The binder covers a mostly helical patch on a DUF370 domain-containing protein from a Bacillota bacterium. Glutamates and lysines share this surface with a tryptophan, a histidine, a few leucines and a loop containing two glycines.

The target sequence: MFVYLGKDTVIRASSIIAIINWEAVEGSENNHLFLKKAQTKELVRDIAGGKPHSMVITPNAVYLSSVSSTTLKKRAENPHYQAWDT

The starting binder, a nanobody: QVQLVESGGGSAQPGGSLRLSCAVSGSSSIPLYMGWFRQAPGKQRELVARIRPLTNYANYADSVKGRFTISRDNGWNTVYLQSNSLKPEDSAVYYCNVIMYNSASRRKESYWGQGTQVTVSS

Folding the sequences together gives this model.
């Protein structure tokens, strides 16, 4: 079962630890520190061109996606909807 | 209290370079945005360059793309503007700006420097 994150990026739904809206990331010093540490470890994959709407945490990577956290949560619940056209 | 101190302004010849610096003090938080605006006499203040520390994304006004580069130190305490290939049209007061999240108010708050003059001879 897969979730489309945008920009040709698809991940297994079972690998998702958290989906966090970007406003919540901006408003949390703990999320700032987490993201900075992930960047230092080269775990961050920015697929939003520097303007994310969500952060998706997995064991192996932290994705910055231009797709809203609400939309990604819906995709994770209903993978049959997912469009493969960009 | 967040304070911004600009330096590096001055005079240049056309085609010359200046490096502007802005030191940010009074907060341990990483800014959400850091950047430079400028204002020439009789004009409105305009964005020159801005960087998002959380994503390292930088954007520039069209008039300075390819000539100006925004950068920062590793601790995000200082932001720089390397201004190359200067033109008389770049003459303005340059203002440093940061936007910080204030956890107590749960609001984004904007802070400005006093400005530094850049003058390019015509």
């Amino acid at each position: 079962m897969f979730v489309y994150l945008g920009k040709d990026t698809v991940i297994r739904a079972s690998s998702i630890i958290a989906i966090i809206n970007w406003e919540a990331v901006e408003g949390s010093e703990n999320n700032h520190l987490f993201l900075k540490k992930a960047q230092t470890k080269e775990l961050v994959r920015d697929i939003a061109g520097g303007k994310p709407h969500s952060m998706v945490i997995t064991p192996n990577a932290v994705y910055l996606s231009s797709v809203s956290s609400t939309t990604l949560k819906k995709r994770a619940e209903n993978p049959h909807y997912q469009a493969w056209d960009t | 209290q967040v304070q911004l101190v600009e330096s590096g302004g001055g005079s240049a010849q056309p085609g010359g370079s200046l490096r502007l610096s802005c030191a940010v003090s009074g907060s341990s938080s990483i800014p959400l945005y850091m950047g430079w605006f400028r204002q020439a006499p009789g004009k409105q203040r305009e964005l020159v360059a801005r960087i998002r520390p959380l994503t390292n994304y930088a954007n520039y006004a069209d008039s300075v793309k390819g000539r100006f580069t925004i950068s920062r130190d590793n601790g995000w305490n200082t932001v720089y503007l390397q201004s190359n290939s200067l033109k008389p049209e770049d003459s303005a007061v340059y203002y440093c700006n940061v936007i910080m999240y204030n956890s107590a108010s749960r609001r984004k708050e904007s802070y400005w420097g006093q400005g530094t003059q850049v003058t390019v001879s015509s």

All structures and binding effects here come from computation, and none has been measured. Numbering runs sequentially along each chain, without an antibody scheme, and residues belong to the binder unless marked as the target's. Each mutant is compared with the parent sequence, the best design so far.

Q: S29 in CDR1 hydrogen-bonds to target E29. In CDR2, L54 lies against target W22 and H32, and Y57 against target G50 and K51. What does S29D/L54F/Y57V do?

A: It brings a large predicted loss, with no reliable bound structure. Aspartate may repel the glutamate, phenylalanine may crowd its site and valine may fall short, but these effects cannot be separated.

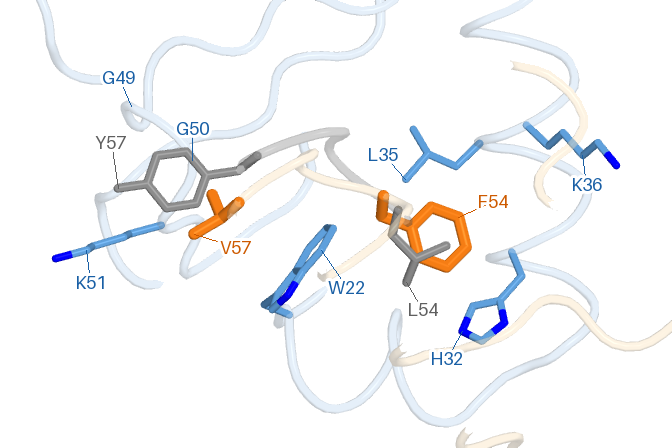
L54F and Y57V near target W22, H32 and K51, with old side chains gray, new ones orange and target residues blue. Here and below, any dashes link polar atoms that lie close in one sampled model; only those that persist from model to model count as bonds in the text.

Q: L32 in CDR1 rests on target E26. How does the polar substitution L32N fare?

A: It is predicted to bind worse, and its placement is uncertain. In this parent sequence, leucine's packing may help seat the loop.

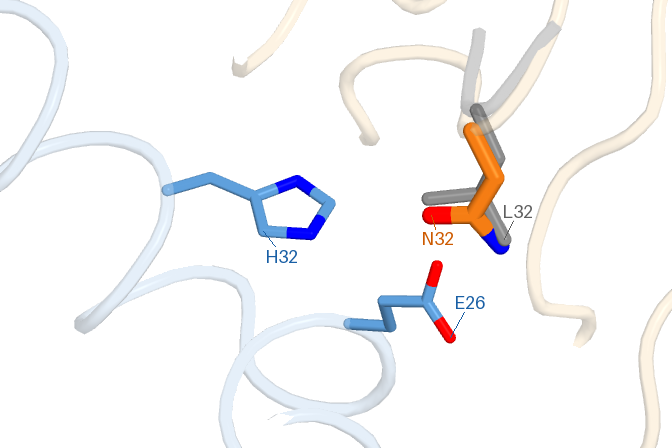
L32N beside target E26 and H32.

Q: In CDR2, R52 grazes target G50 and K51, while T55 nestles among target W22, G50 and P52, hydrogen-bonding to the glycine's backbone. Y101 in CDR3 covers target G27. What about R52Y/T55W/Y101Q?

A: The trio is computed to be strongly unfavorable and yields no dependable complex. Tryptophan may be too bulky for threonine's niche, though any of the three could be responsible.

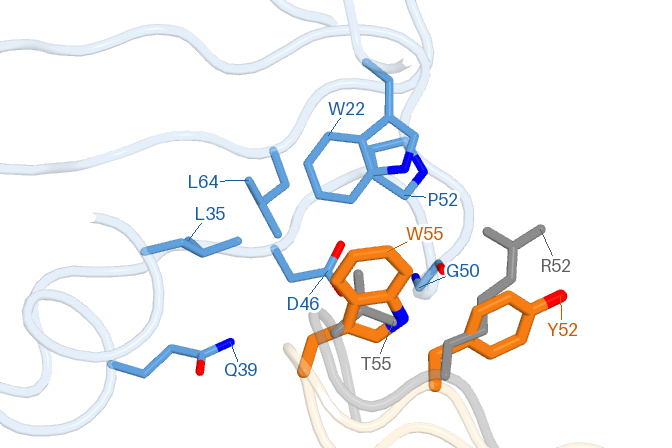
T55W and R52Y laid onto the parent's pose, near target W22, G50 and P52.

Q: Y57 leans on target G50 and K51. What happens with Y57L?

A: The result is a predicted loss. Leucine touches the same residues, I30 gains contact with target H32, and R52 forms a salt bridge with target E26, so the contacts do not explain the decline.

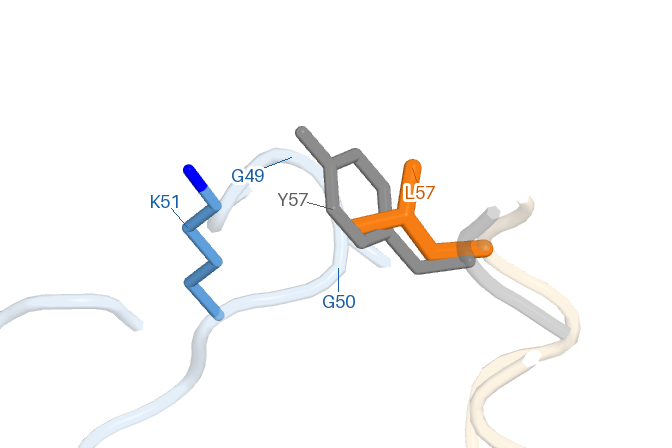
Y57L beside target G49, G50 and K51.

Q: P53 in CDR2 has no lasting contact with the target. Does P53V matter?

A: It is predicted to bind better and joins the parent sequence. Valine makes no steady contact either, but neighboring L54 now reaches target E26. Removing proline's backbone constraint may let the loop settle closer.

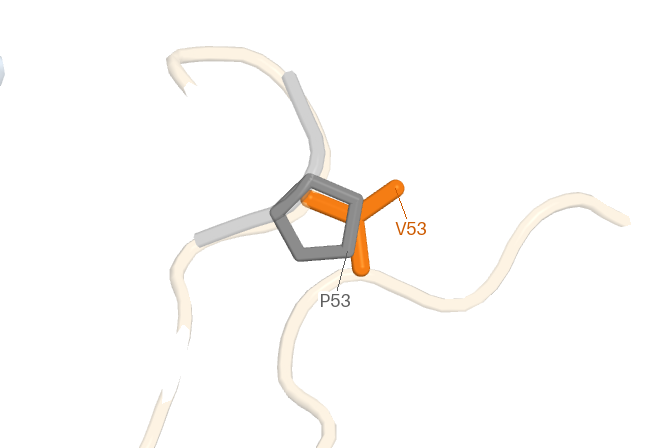
P53V, with no target residue near enough to draw.

Q: I30 in CDR1 brushes target H32, L32 meets target E26, and Y101 covers target G27. What comes of I30R/L32H/Y101F?

A: A large predicted loss follows, and the binding geometry is unresolved. Making two hydrophobic CDR1 residues polar may be costly, although the missing tyrosine hydroxyl could also matter.

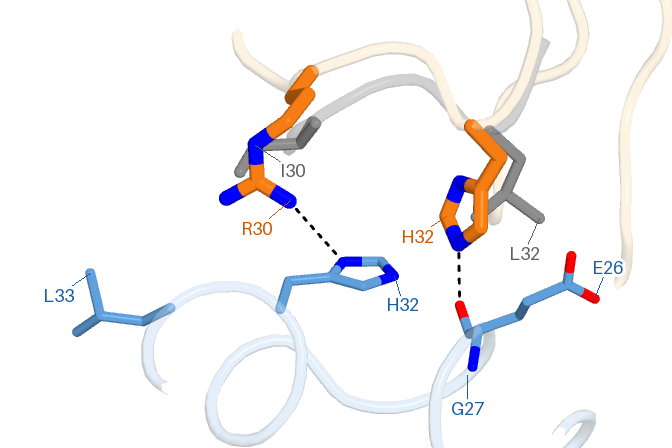
L32H and I30R near target E26, G27 and H32.

Q: I30 skims target H32, R52 rests on target K51, and K108 in CDR3 forms a salt bridge with target E26. How does I30L/R52S/K108R compare?

A: Predicted binding is about level, so the parent sequence stays. L30 spreads over target G27, S28, E29 and H32, and R108 keeps the bridge. However, S52 loses contact, and the hydrogen bonds from S29 and T55 disappear. Gains and losses may cancel.

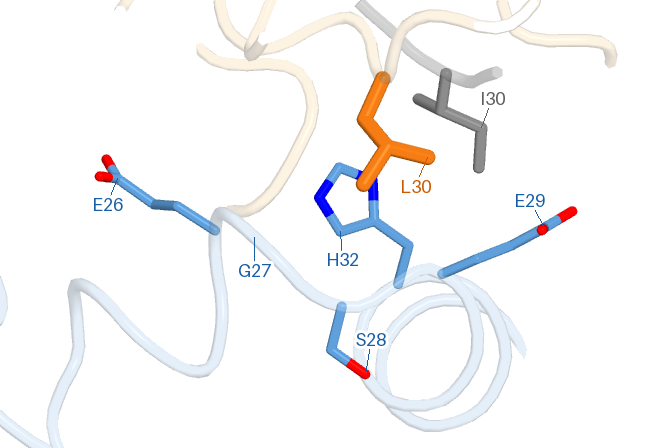
I30L beside target G27, S28, E29 and H32.

Q: R52 and Y57 both touch target K51, while L54 sits among target W22, E26, H32 and L35. What does R52D/L54F/Y57Q do?

A: It is predicted to bind far worse, with no trustworthy pose. Both mutants carrying L54F fare badly, which suggests crowding, but both also remove Y57.

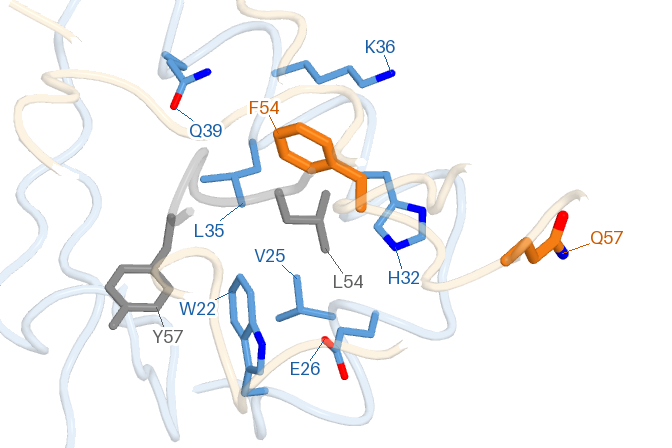
L54F and Y57Q, shown with target W22, H32 and L35.

Q: I30 only grazes target H32, and P31 has no steady partner. What about I30L/P31I?

A: This is a predicted gain, and both substitutions carry forward. L30 lies against target E29 and H32, and I31 lightly touches that histidine, although S29 loses its hydrogen bond. Leucine's shape, a freer backbone or both may improve the fit to the helix.

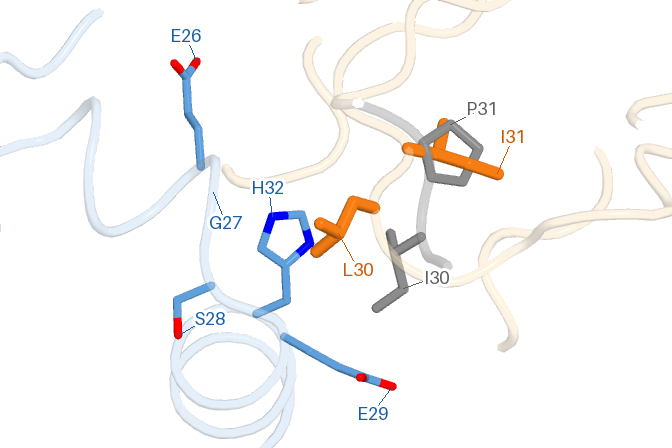
I30L and P31I near target E29 and H32.

Q: In CDR3, A104 makes no stable contact and K108 pairs with target E26. What is the effect of A104R/K108R?

A: The pair is predicted to be harmless, but is not kept. R108 preserves the salt bridge, while the added charge at R104 finds no steady partner.

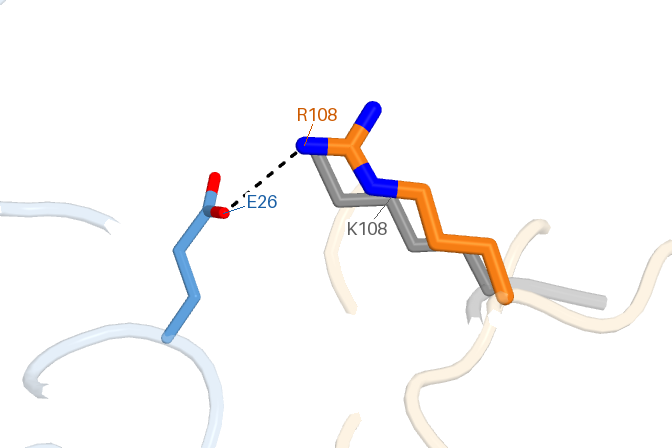
K108R beside target E26.

Q: R52 lies against target K51, and K108 bridges to target E26. How does R52S/K108R fare?

A: It is computed to be neutral, leaving the parent sequence in place. The bridge survives, S52 disengages, and T55 loses its packing and hydrogen bond with target G50. Those contacts seem dispensable here.

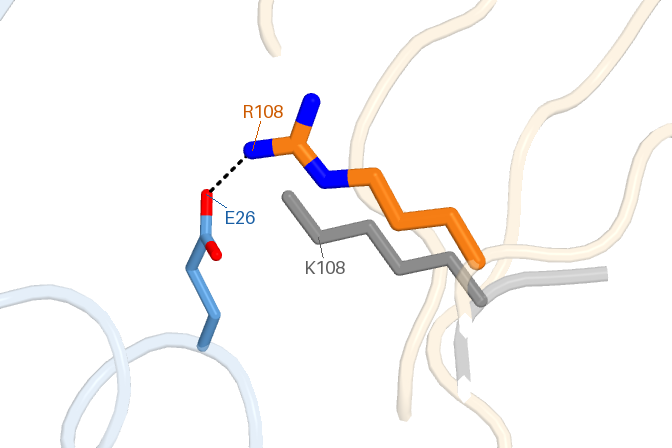
K108R shown with target E26.

Q: What does K108R do alone, at the salt bridge to target E26?

A: Predicted binding hardly moves, and the parent sequence keeps lysine. Arginine forms the same bridge, so either positive side chain appears to serve.

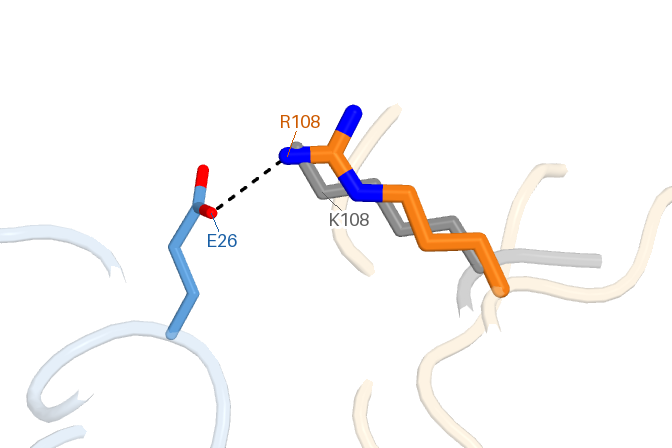
Target E26 and the K108R substitution.

Q: I31 brushes target H32, and L54 fits among target W22, E26, H32 and L35. What happens with I31L/L54R?

A: The pair is predicted to be very harmful, and no convincing complex emerges. Despite the nearby glutamate, a long, charged arginine probably suits this partly hydrophobic site poorly, though I31L could contribute.

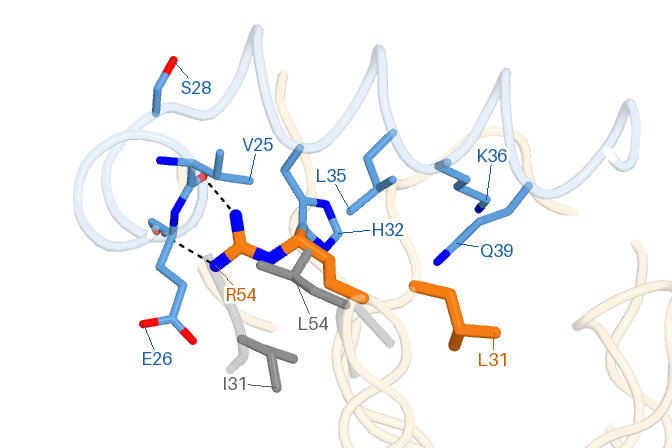
L54R and I31L near target E26, H32 and L35.

Q: K108Y puts an aromatic ring where lysine pairs with target E26. What follows?

A: It is computed to be unfavorable. Tyrosine hydrogen-bonds to the glutamate, but that probably cannot replace the charge attraction that lysine and arginine offer.

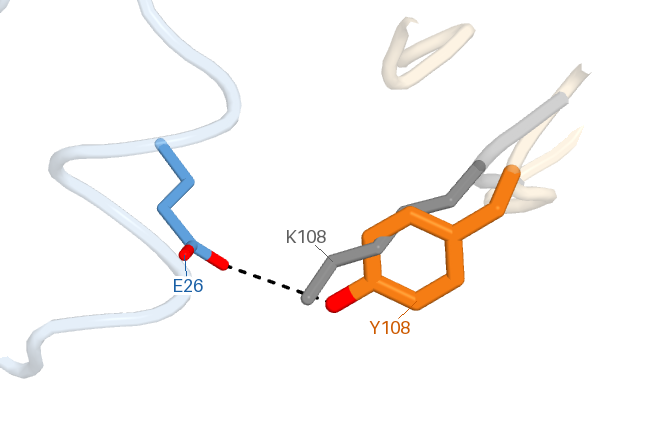
K108Y beside target E26.

Q: L32 rests on target E26, while V53 has no regular contact. How does L32N/V53T compare?

A: Little change is predicted, and neither substitution is kept. N32 still lies against target E26 and hydrogen-bonds to its backbone. Since L32N alone is a predicted loss in the starting design, its effect seems to depend on the surrounding loop residues.

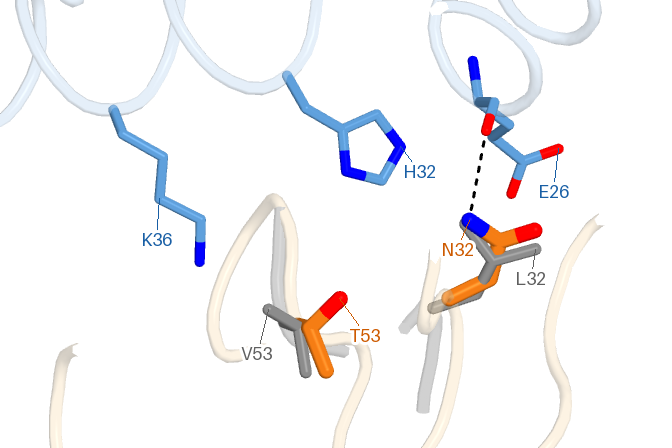
L32N and V53T near target E26, H32 and K36.

Q: S105 in CDR3 has no persistent target contact. What does S105A do?

A: It is predicted to be harmless, and the parent sequence stands. Alanine is equally unengaged, so the hydroxyl probably adds little.

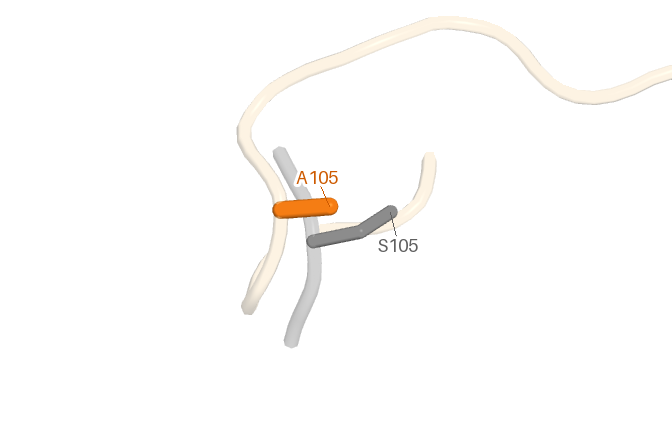
S105A, with no target residue within drawing range.

Q: N56 in CDR2 just reaches target Q39, S105 lacks a partner, and K108 pairs with target E26. What about N56G/S105A/K108R?

A: The mutant is predicted to bind better, and all three substitutions are kept. G56 and A105 make no steady contact, and R108 holds the bridge. The new contacts come from the framework: R72 hydrogen-bonds to target Q39, W76 presses against that glutamine, and the G75 backbone hydrogen-bonds to target K36. The other two substitutions are each neutral alone, so glycine may be letting the framework approach, but N56G is never tested separately.

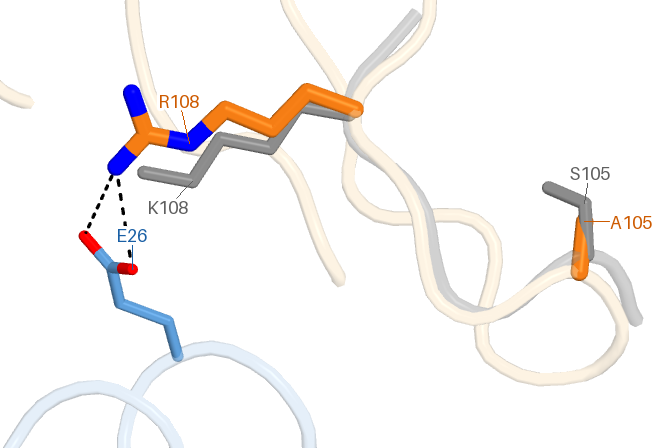
K108R and S105A, shown with target E26.

The best design overall carries I30L/P31I/P53V/N56G/S105A/K108R. It is predicted to bind far better than the start, and its interface is modelled with confidence.

Its sequence: QVQLVESGGGSAQPGGSLRLSCAVSGSSSLILYMGWFRQAPGKQRELVARIRVLTGYANYADSVKGRFTISRDNGWNTVYLQSNSLKPEDSAVYYCNVIMYNSAARRRESYWGQGTQVTVSS

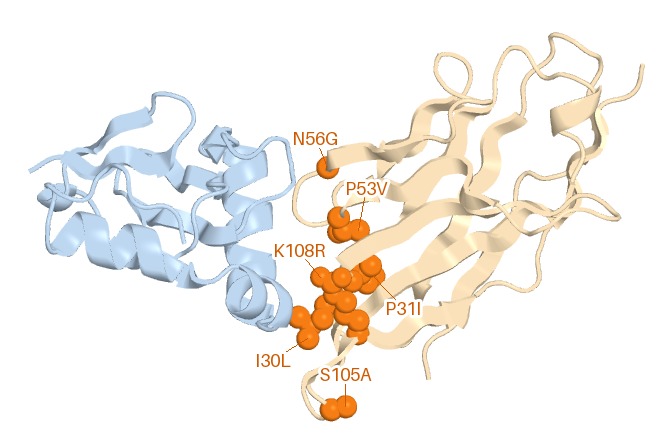
The final complex, with the target pale blue, the binder pale orange and side chains that differ from the start as orange spheres.

The predictions favor an interface centered on CDR2: leucine at 54 among target W22, E26, H32 and L35, a compact threonine at 55 beside target W22 and P52, and tyrosine at 57 on target G50 and K51. Around that core, L30 lies along target E29 and H32, L32 meets target E26, and Y101 covers target G27. Position 108 does best with a positive charge, either lysine or arginine, facing target E26.

Residues that scarcely touch the target also deserve attention. Valine in place of proline at 53 is predicted to be helpful, as are the combinations containing I31 and G56, the latter with new framework contacts to target K36 and Q39. The predictions argue against trading Y57 for leucine or K108 for tyrosine. They also disfavor bulk or charge at 54, bulk at 55, and making 30 and 32 polar together, though those warnings rest on mutants with several substitutions.